# A minibinder against a tetratricopeptide repeat protein

The binder covers a largely helical surface of a tetratricopeptide repeat protein from Microbacteriaceae. Aromatic and aliphatic side chains form one part of this surface, and arginines, lysine and acidic residues mingle beside them. All structures and outcomes described here are computed rather than measured, and real binding may differ.

The target sequence, which may be one domain of the protein: MRSSDALNEKVALLRLVGRLDEAWDMANLALRQARFSADREEICLARIRRAMVQRDLGKPETALIDLTSCVDEARSHEWAVAEALALLERGKLQFGLGEYKAALIDFRAAVTIRVRIGASASDIDNAMMATAIAESFVDEL

The starting binder, of 67 residues: MPTQEETKKLFEKSLKPPEPVMKDQKDKLEELKKEFMDAYNNGLPPEELFKLLHNIMMKVFKLTSDK

Co-folded model of the target and the binder:
């Protein structure tokens, strides 16, 4: 099975277990396959997923540039699914940099979009969990 | 810098009883909670305890990543 869905699931698993070099190679393969599809939103999503690996590899400056570009592109094209994911992942990056207020802004925006478009309960819950964590840090620090 | 007690309060607030999204990762979440409480109970200095909590939250974000 060589579909982009299978590659994306493998990347997520490799990230979870810490096999980051393999995740990077597979994220680049997924991006390459998305570019063949000519589906611009799918390409944007693949770029976001690759930036998630780049963040995990300890390259926050490059990941921040890529995620910001993805937020801007998705917003301008009204790709709500991609915009919400890019915001959520940029928020996680900013949280990792200690920018808890900036993270909270991105997380809240992601929740708003996912609720508006009727995203899955799992996707909404993920964004709400991140929001609650960032709110706790902002409120207590 | 938050105190050890302020950091413990932040830990408790941030990791309330598992949300439905955490059910598939419950064992890993409990390991992270134990890691924090062990460090707190062993008297880890405040700066190190907060840094540990911050890193634990980053791991929680990985556990709750979109499928």

Helix 3 of the binder lays Phe50, Leu53, Met57, Met58 and Phe61 across a patch that includes target Phe95, Tyr100, Ile133 and Phe137. Helix 1 meets the target around Ser136 and Glu140, and the binder's C-terminal tail lies among polar groups. Each step is compared with the baseline, meaning the best design up to that point.

Step 1. Leu10→Tyr with Leu63→Ile is predicted to be strongly deleterious. In the baseline, Leu10 of helix 1 rests against target Ser136, Phe137 and Glu140, while Leu63 of helix 3 only grazes target Leu16. The variant cannot be placed reliably on the target. Tyrosine may be too bulky for the leucine's site, although the β-branched isoleucine could also disturb its helix.

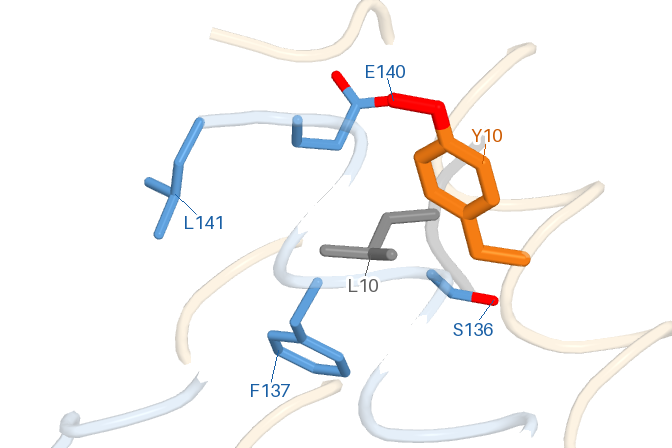
Leu10→Tyr beside target Ser136, Phe137, Glu140 and Leu141, with the old side chain in gray, the new one in orange and target residues in blue. Dashes in these pictures mark polar contacts in a single prediction; only those that persist from model to model count as bonds in the text.

Step 2. His54→Asn and Ser65→Glu are together predicted to be beneficial. His54, in helix 3, packs against target Phe95, Gly96 and Tyr100 and hydrogen-bonds to Tyr100 and the Gly96 backbone. The smaller asparagine keeps the bond to target Tyr100 and switches its backbone partner to Phe95. In the tail, where serine made only glancing contact, Glu65 forms a salt bridge with target Arg15 and a backbone hydrogen bond to Asn126, though it approaches the like charge of target Glu89. Either substitution could supply the gain, and both enter the baseline.

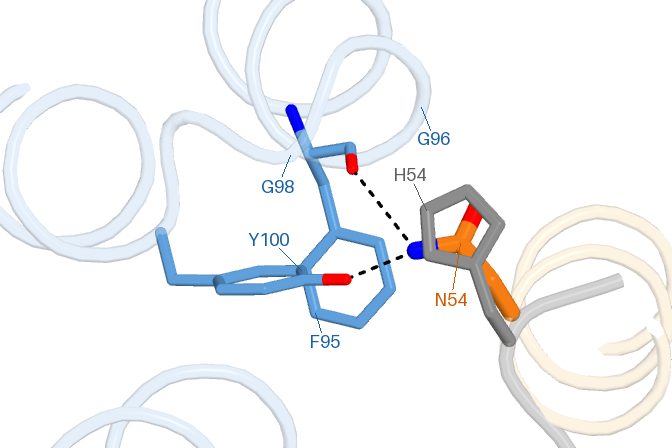
His54→Asn with target Phe95, Gly96, Gly98 and Tyr100.

Step 3. For Leu53→Phe with Asp66→Tyr, the predicted effect is strongly deleterious. Leu53 of helix 3 ordinarily leans on target Phe137, and Asp66 in the tail pairs with target Arg114 and hydrogen-bonds to Asn126. No dependable complex emerges for the variant. Crowding by the new phenylalanine and loss of the tail's ion pair are both plausible causes.

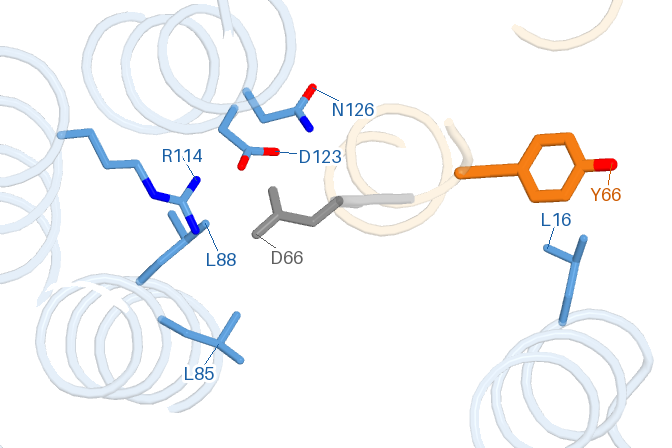
Asp66→Tyr, with the variant overlaid on the earlier design's pose, near target Leu85, Arg114, Asp123 and Asn126.

Step 4. Pairing Leu53→Phe with Phe61→Val is also predicted to be strongly deleterious. The ring of binder Phe61 sits among target Lys92, Phe95, Phe107, Ala130 and Ile133, a site that valine is probably too short to fill. The variant's position is uncertain, however, and the enlarged residue 53, whose leucine touched target Phe137, may share the blame.

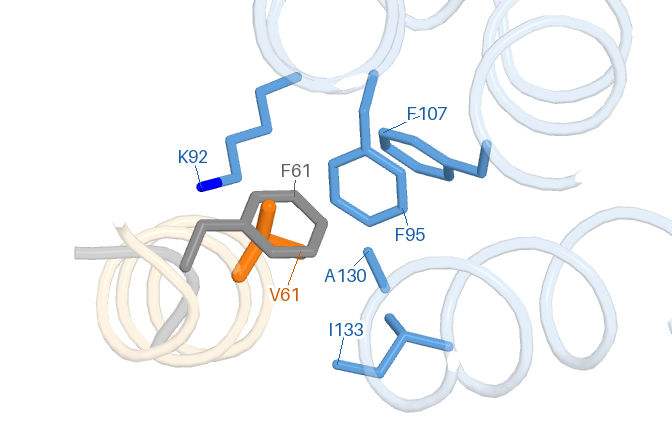
Phe61→Val among target Lys92, Phe95, Phe107, Ala130 and Ile133.

Step 5. The adjacent helix 3 substitutions Phe61→Lys and Lys62→Tyr are predicted to be highly deleterious. The first assigns a charge to the largely nonpolar site of the ring, and the second removes the amine that pairs with target Asp56. Either could explain why the binder finds no convincing placement.

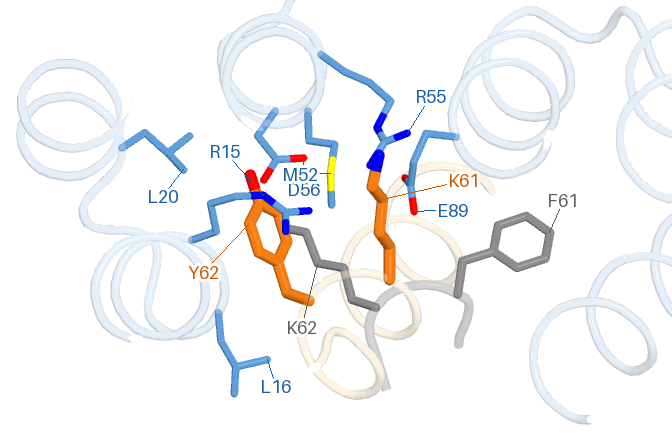
Phe61→Lys and Lys62→Tyr, with the variant superposed on the earlier pose, near target Arg15, Leu16, Arg55, Asp56 and Glu89.

Step 6. Leu53→Pro with Glu65→Gln gives a strongly deleterious prediction. Proline lacks the amide hydrogen that a helix needs, so it may distort helix 3 where leucine met target Phe137. Glutamine retains the shape of glutamate but lacks the charge that paired with target Arg15. Without a trustworthy model of the complex, both explanations remain inferences.

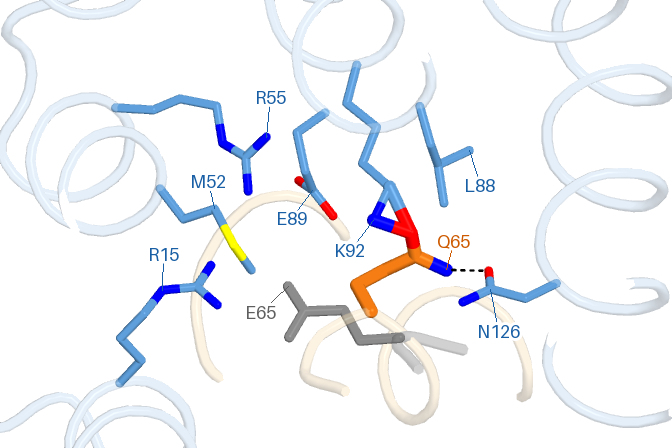
Glu65→Gln near target Arg15, Arg55, Glu89, Lys92 and Asn126.

Step 7. Pro2→Tyr and Leu10→Ser are jointly predicted to be very deleterious. Pro2, in the binder's N-terminal loop, lies against target Leu141, which binder Leu10 also reaches in this baseline. A small, polar serine would leave much of the target surface around Phe137 and Leu141 uncovered. The variant has no well-defined bound arrangement, so the tyrosine's part is unknown.

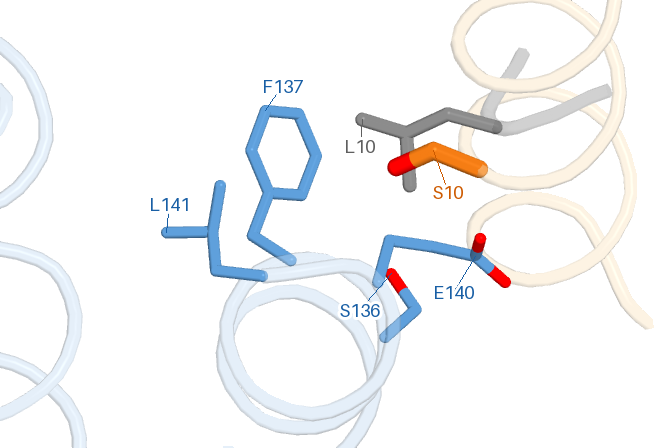
Leu10→Ser facing target Ser136, Phe137, Glu140 and Leu141.

Step 8. Lys9→Ile and Pro17→Ala, both in helix 1, are predicted to be strongly beneficial. Neither original residue has a persistent contact with the target. Ala17 now packs against target Met129, whereas Ile9 merely brushes target Glu140. Nearby, binder Ser14 gains contact with target Phe137, and binder Pro18 with target Ile133, although binder Met22 leaves target Met129 and the tail's Glu65 loses its backbone hydrogen bond. Removing a proline may let the helix settle more closely on the target, but the substitutions are not tested separately. Both are carried forward.

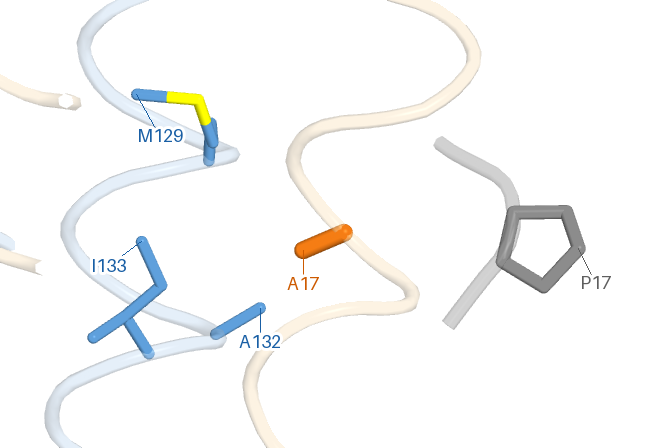
Pro17→Ala, with the old binder overlaid on the new pose, beside target Met129, Ala132 and Ile133.

Step 9. Pro18→Val with Glu65→Asp is predicted to be neutral. Valine covers target Met129 and Ile133, as proline does. Glu65 pairs with target Arg15 and Arg55 in this baseline, and the shorter aspartate pairs with target Arg15 and Lys92 instead. Each substitution conserves the chemistry of its site, which may be why a loss of some helix 1 packing is tolerated. The baseline stays unchanged.

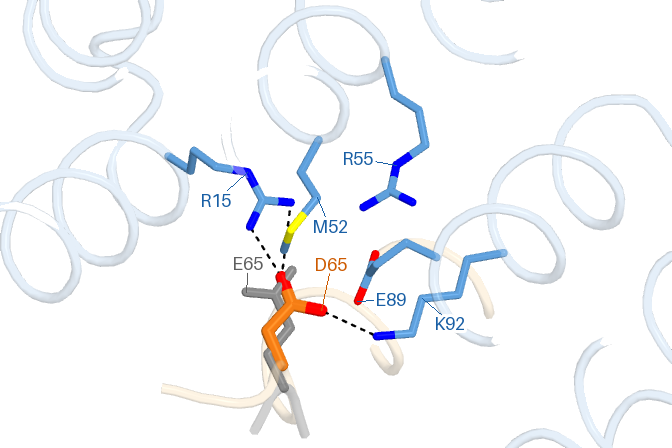
Glu65→Asp among target Arg15, Met52, Arg55, Glu89 and Lys92.

Step 10. The combination of Thr64→His and Asp66→Arg is predicted to be strongly deleterious. At the end of helix 3, histidine keeps the threonine's contact with target Met129 but loses its backbone hydrogen bond to Asn126. Arg66 gives up the aspartate's links to target Arg114 and Asn126 and lies against target Leu16. Charge reversal probably dislodges the tail, and helix 1 also loses packing.

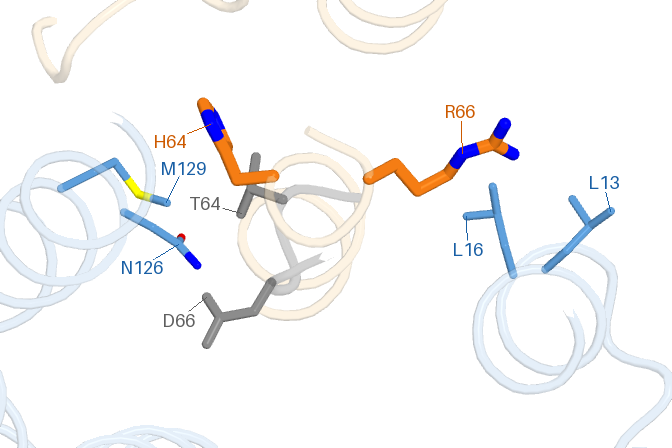
Thr64→His and Asp66→Arg, with the old binder superposed on the new pose, near target Leu13, Leu16, Asn126 and Met129.

Step 11. With Leu10→His and Phe50→Asp, the prediction is again strongly deleterious. Phe50 of helix 3 spans target Tyr100, Phe137 and Leu141, and binder Leu10 shares the Phe137 ring. Polar replacements, especially a carboxylate, are costly to bury against such a surface. That cost may be why the variant cannot be positioned with confidence.

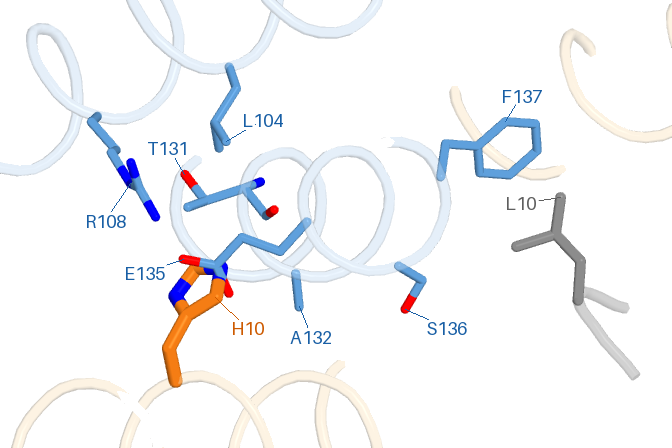
Leu10→His, with the variant overlaid on the earlier pose, near target Ala132, Glu135, Ser136 and Phe137.

Step 12. Pro2→Arg with Ala17→Lys is predicted to be highly deleterious. Arginine only skims target Phe137 and Leu141, where proline packed on the latter. Lys17 reaches target Met129 and Ala132, but its neighbor Pro18 loses target Met129 and Ile133, and binder Ser14 loses target Phe137. The long side chain may prop helix 1 away from the surface even while making contacts of its own.

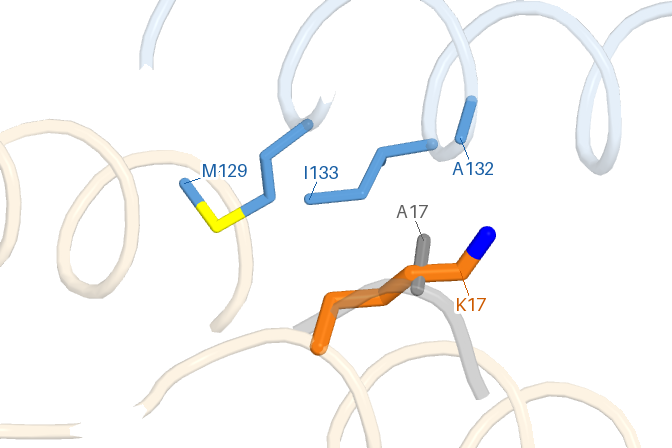
Ala17→Lys beside target Met129, Ala132 and Ile133.

Step 13. The tail substitutions Glu65→Tyr and Asp66→His are predicted to be strongly deleterious. Salt bridges to target Arg15, Arg55 and Arg114 disappear. In exchange, tyrosine makes faint contact with target Ala12, Lys92 and Asn126, and histidine with Asn126. The rings seem to offer this charged region little that replaces the carboxylates.

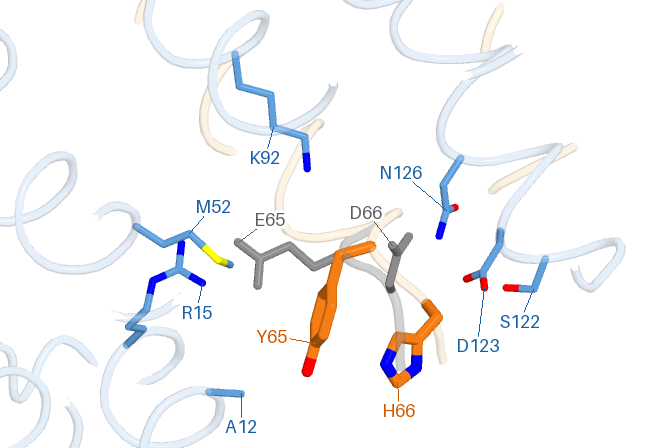
Glu65→Tyr and Asp66→His near target Ala12, Arg15, Lys92, Asp123 and Asn126.

Step 14. Ala17→Pro and Asn54→His, which restore starting residues, are predicted to be strongly deleterious. Pro17 loses the alanine's packing on target Met129 and scarcely reaches Ala132, while helix 1 contacts with target Ile133 and Phe137 from step 8 vanish. His54 resumes its hydrogen bonds to target Tyr100 and the Gly96 backbone. Since binder Ile9 and Glu65 remain, at least one of Ala17 and Asn54 appears to matter in its own right.

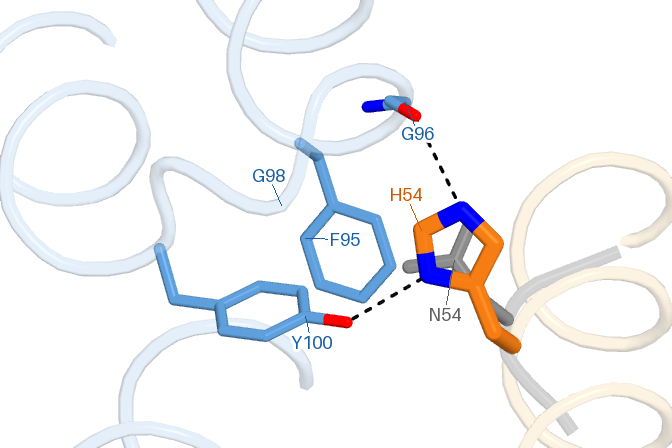
Asn54→His with target Phe95, Gly96, Gly98 and Tyr100.

Step 15. Thr64→Tyr with Glu65→Val is predicted to be deleterious. Tyrosine preserves the threonine's packing on target Met129 and its backbone hydrogen bond to Asn126. Valine forfeits the salt bridges to target Arg15 and Arg55 and only grazes Asn126. The contacts point to the lost charge, though they do not rule out a cost from the tyrosine.

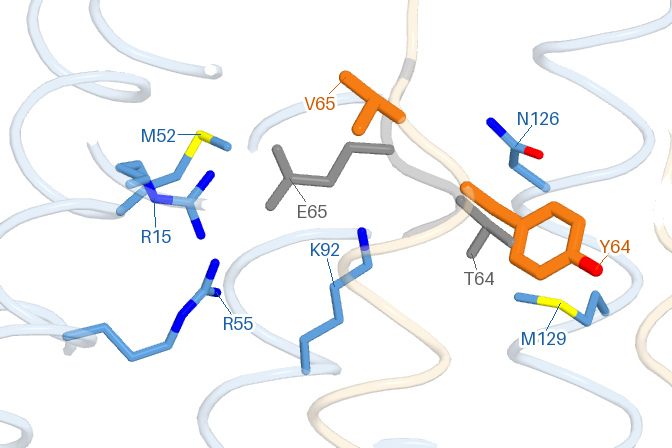
Thr64→Tyr and Glu65→Val near target Arg15, Arg55, Lys92, Asn126 and Met129.

Step 16. Leu10→Ser with Ser14→Glu is predicted to be very deleterious. Ser10 retains just a trace of contact with target Ser136, and Glu14 lies against target Ile133, where serine had met Phe137. Binder Pro2 also parts from target Leu141, and binder Lys13 loses its salt bridge to target Glu140. The start of helix 1 seems to loosen from the surface.

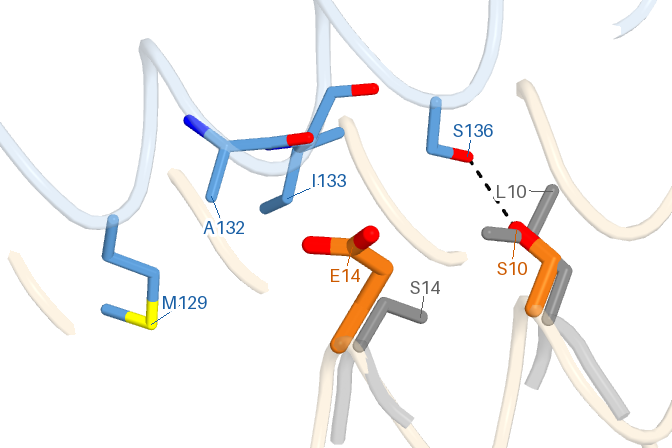
Leu10→Ser and Ser14→Glu, with the old binder overlaid on the new pose, beside target Met129, Ala132, Ile133 and Ser136.

The best design overall is the baseline from step 8, carrying Lys9→Ile, Pro17→Ala, His54→Asn and Ser65→Glu. Together these are predicted to be strongly beneficial relative to the start, and the interface is modelled with confidence.

The final binder sequence: MPTQEETKILFEKSLKAPEPVMKDQKDKLEELKKEFMDAYNNGLPPEELFKLLNNIMMKVFKLTEDK

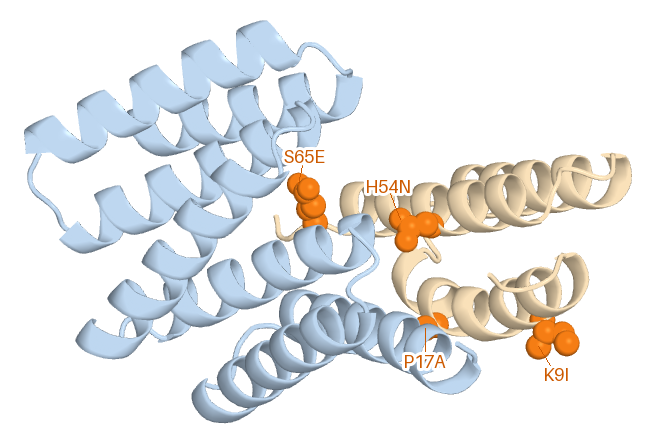
The whole final complex, with the target in pale blue, the binder in pale orange and side chains that differ from the start as orange spheres.

The predictions favor a binder that covers the target's Phe95, Met129, Ile133 and Phe137 with nonpolar side chains. Binder Phe50, Leu53, Met57, Met58, Val60 and Phe61 do this from helix 3, and Leu10, Ala17, Pro18 and Val21 from helix 1. Position 17 appears to suit a small, helix-forming residue, position 18 accepts proline or valine, and asparagine at 54 offers a compact hydrogen-bonding group.

Around this patch, the predictions favor complementary charges: binder Lys13 and Lys62 opposite target acids, and carboxylates at 65 and 66 opposite target arginines, with either glutamate or aspartate serving at 65. They argue against polar residues at binder positions 10, 50 and 61, a smaller side chain at 61, phenylalanine or proline at 53, lysine or proline at 17, and loss of the tail's negative charge. Because every step combines substitutions, each of these preferences is an inference from paired changes.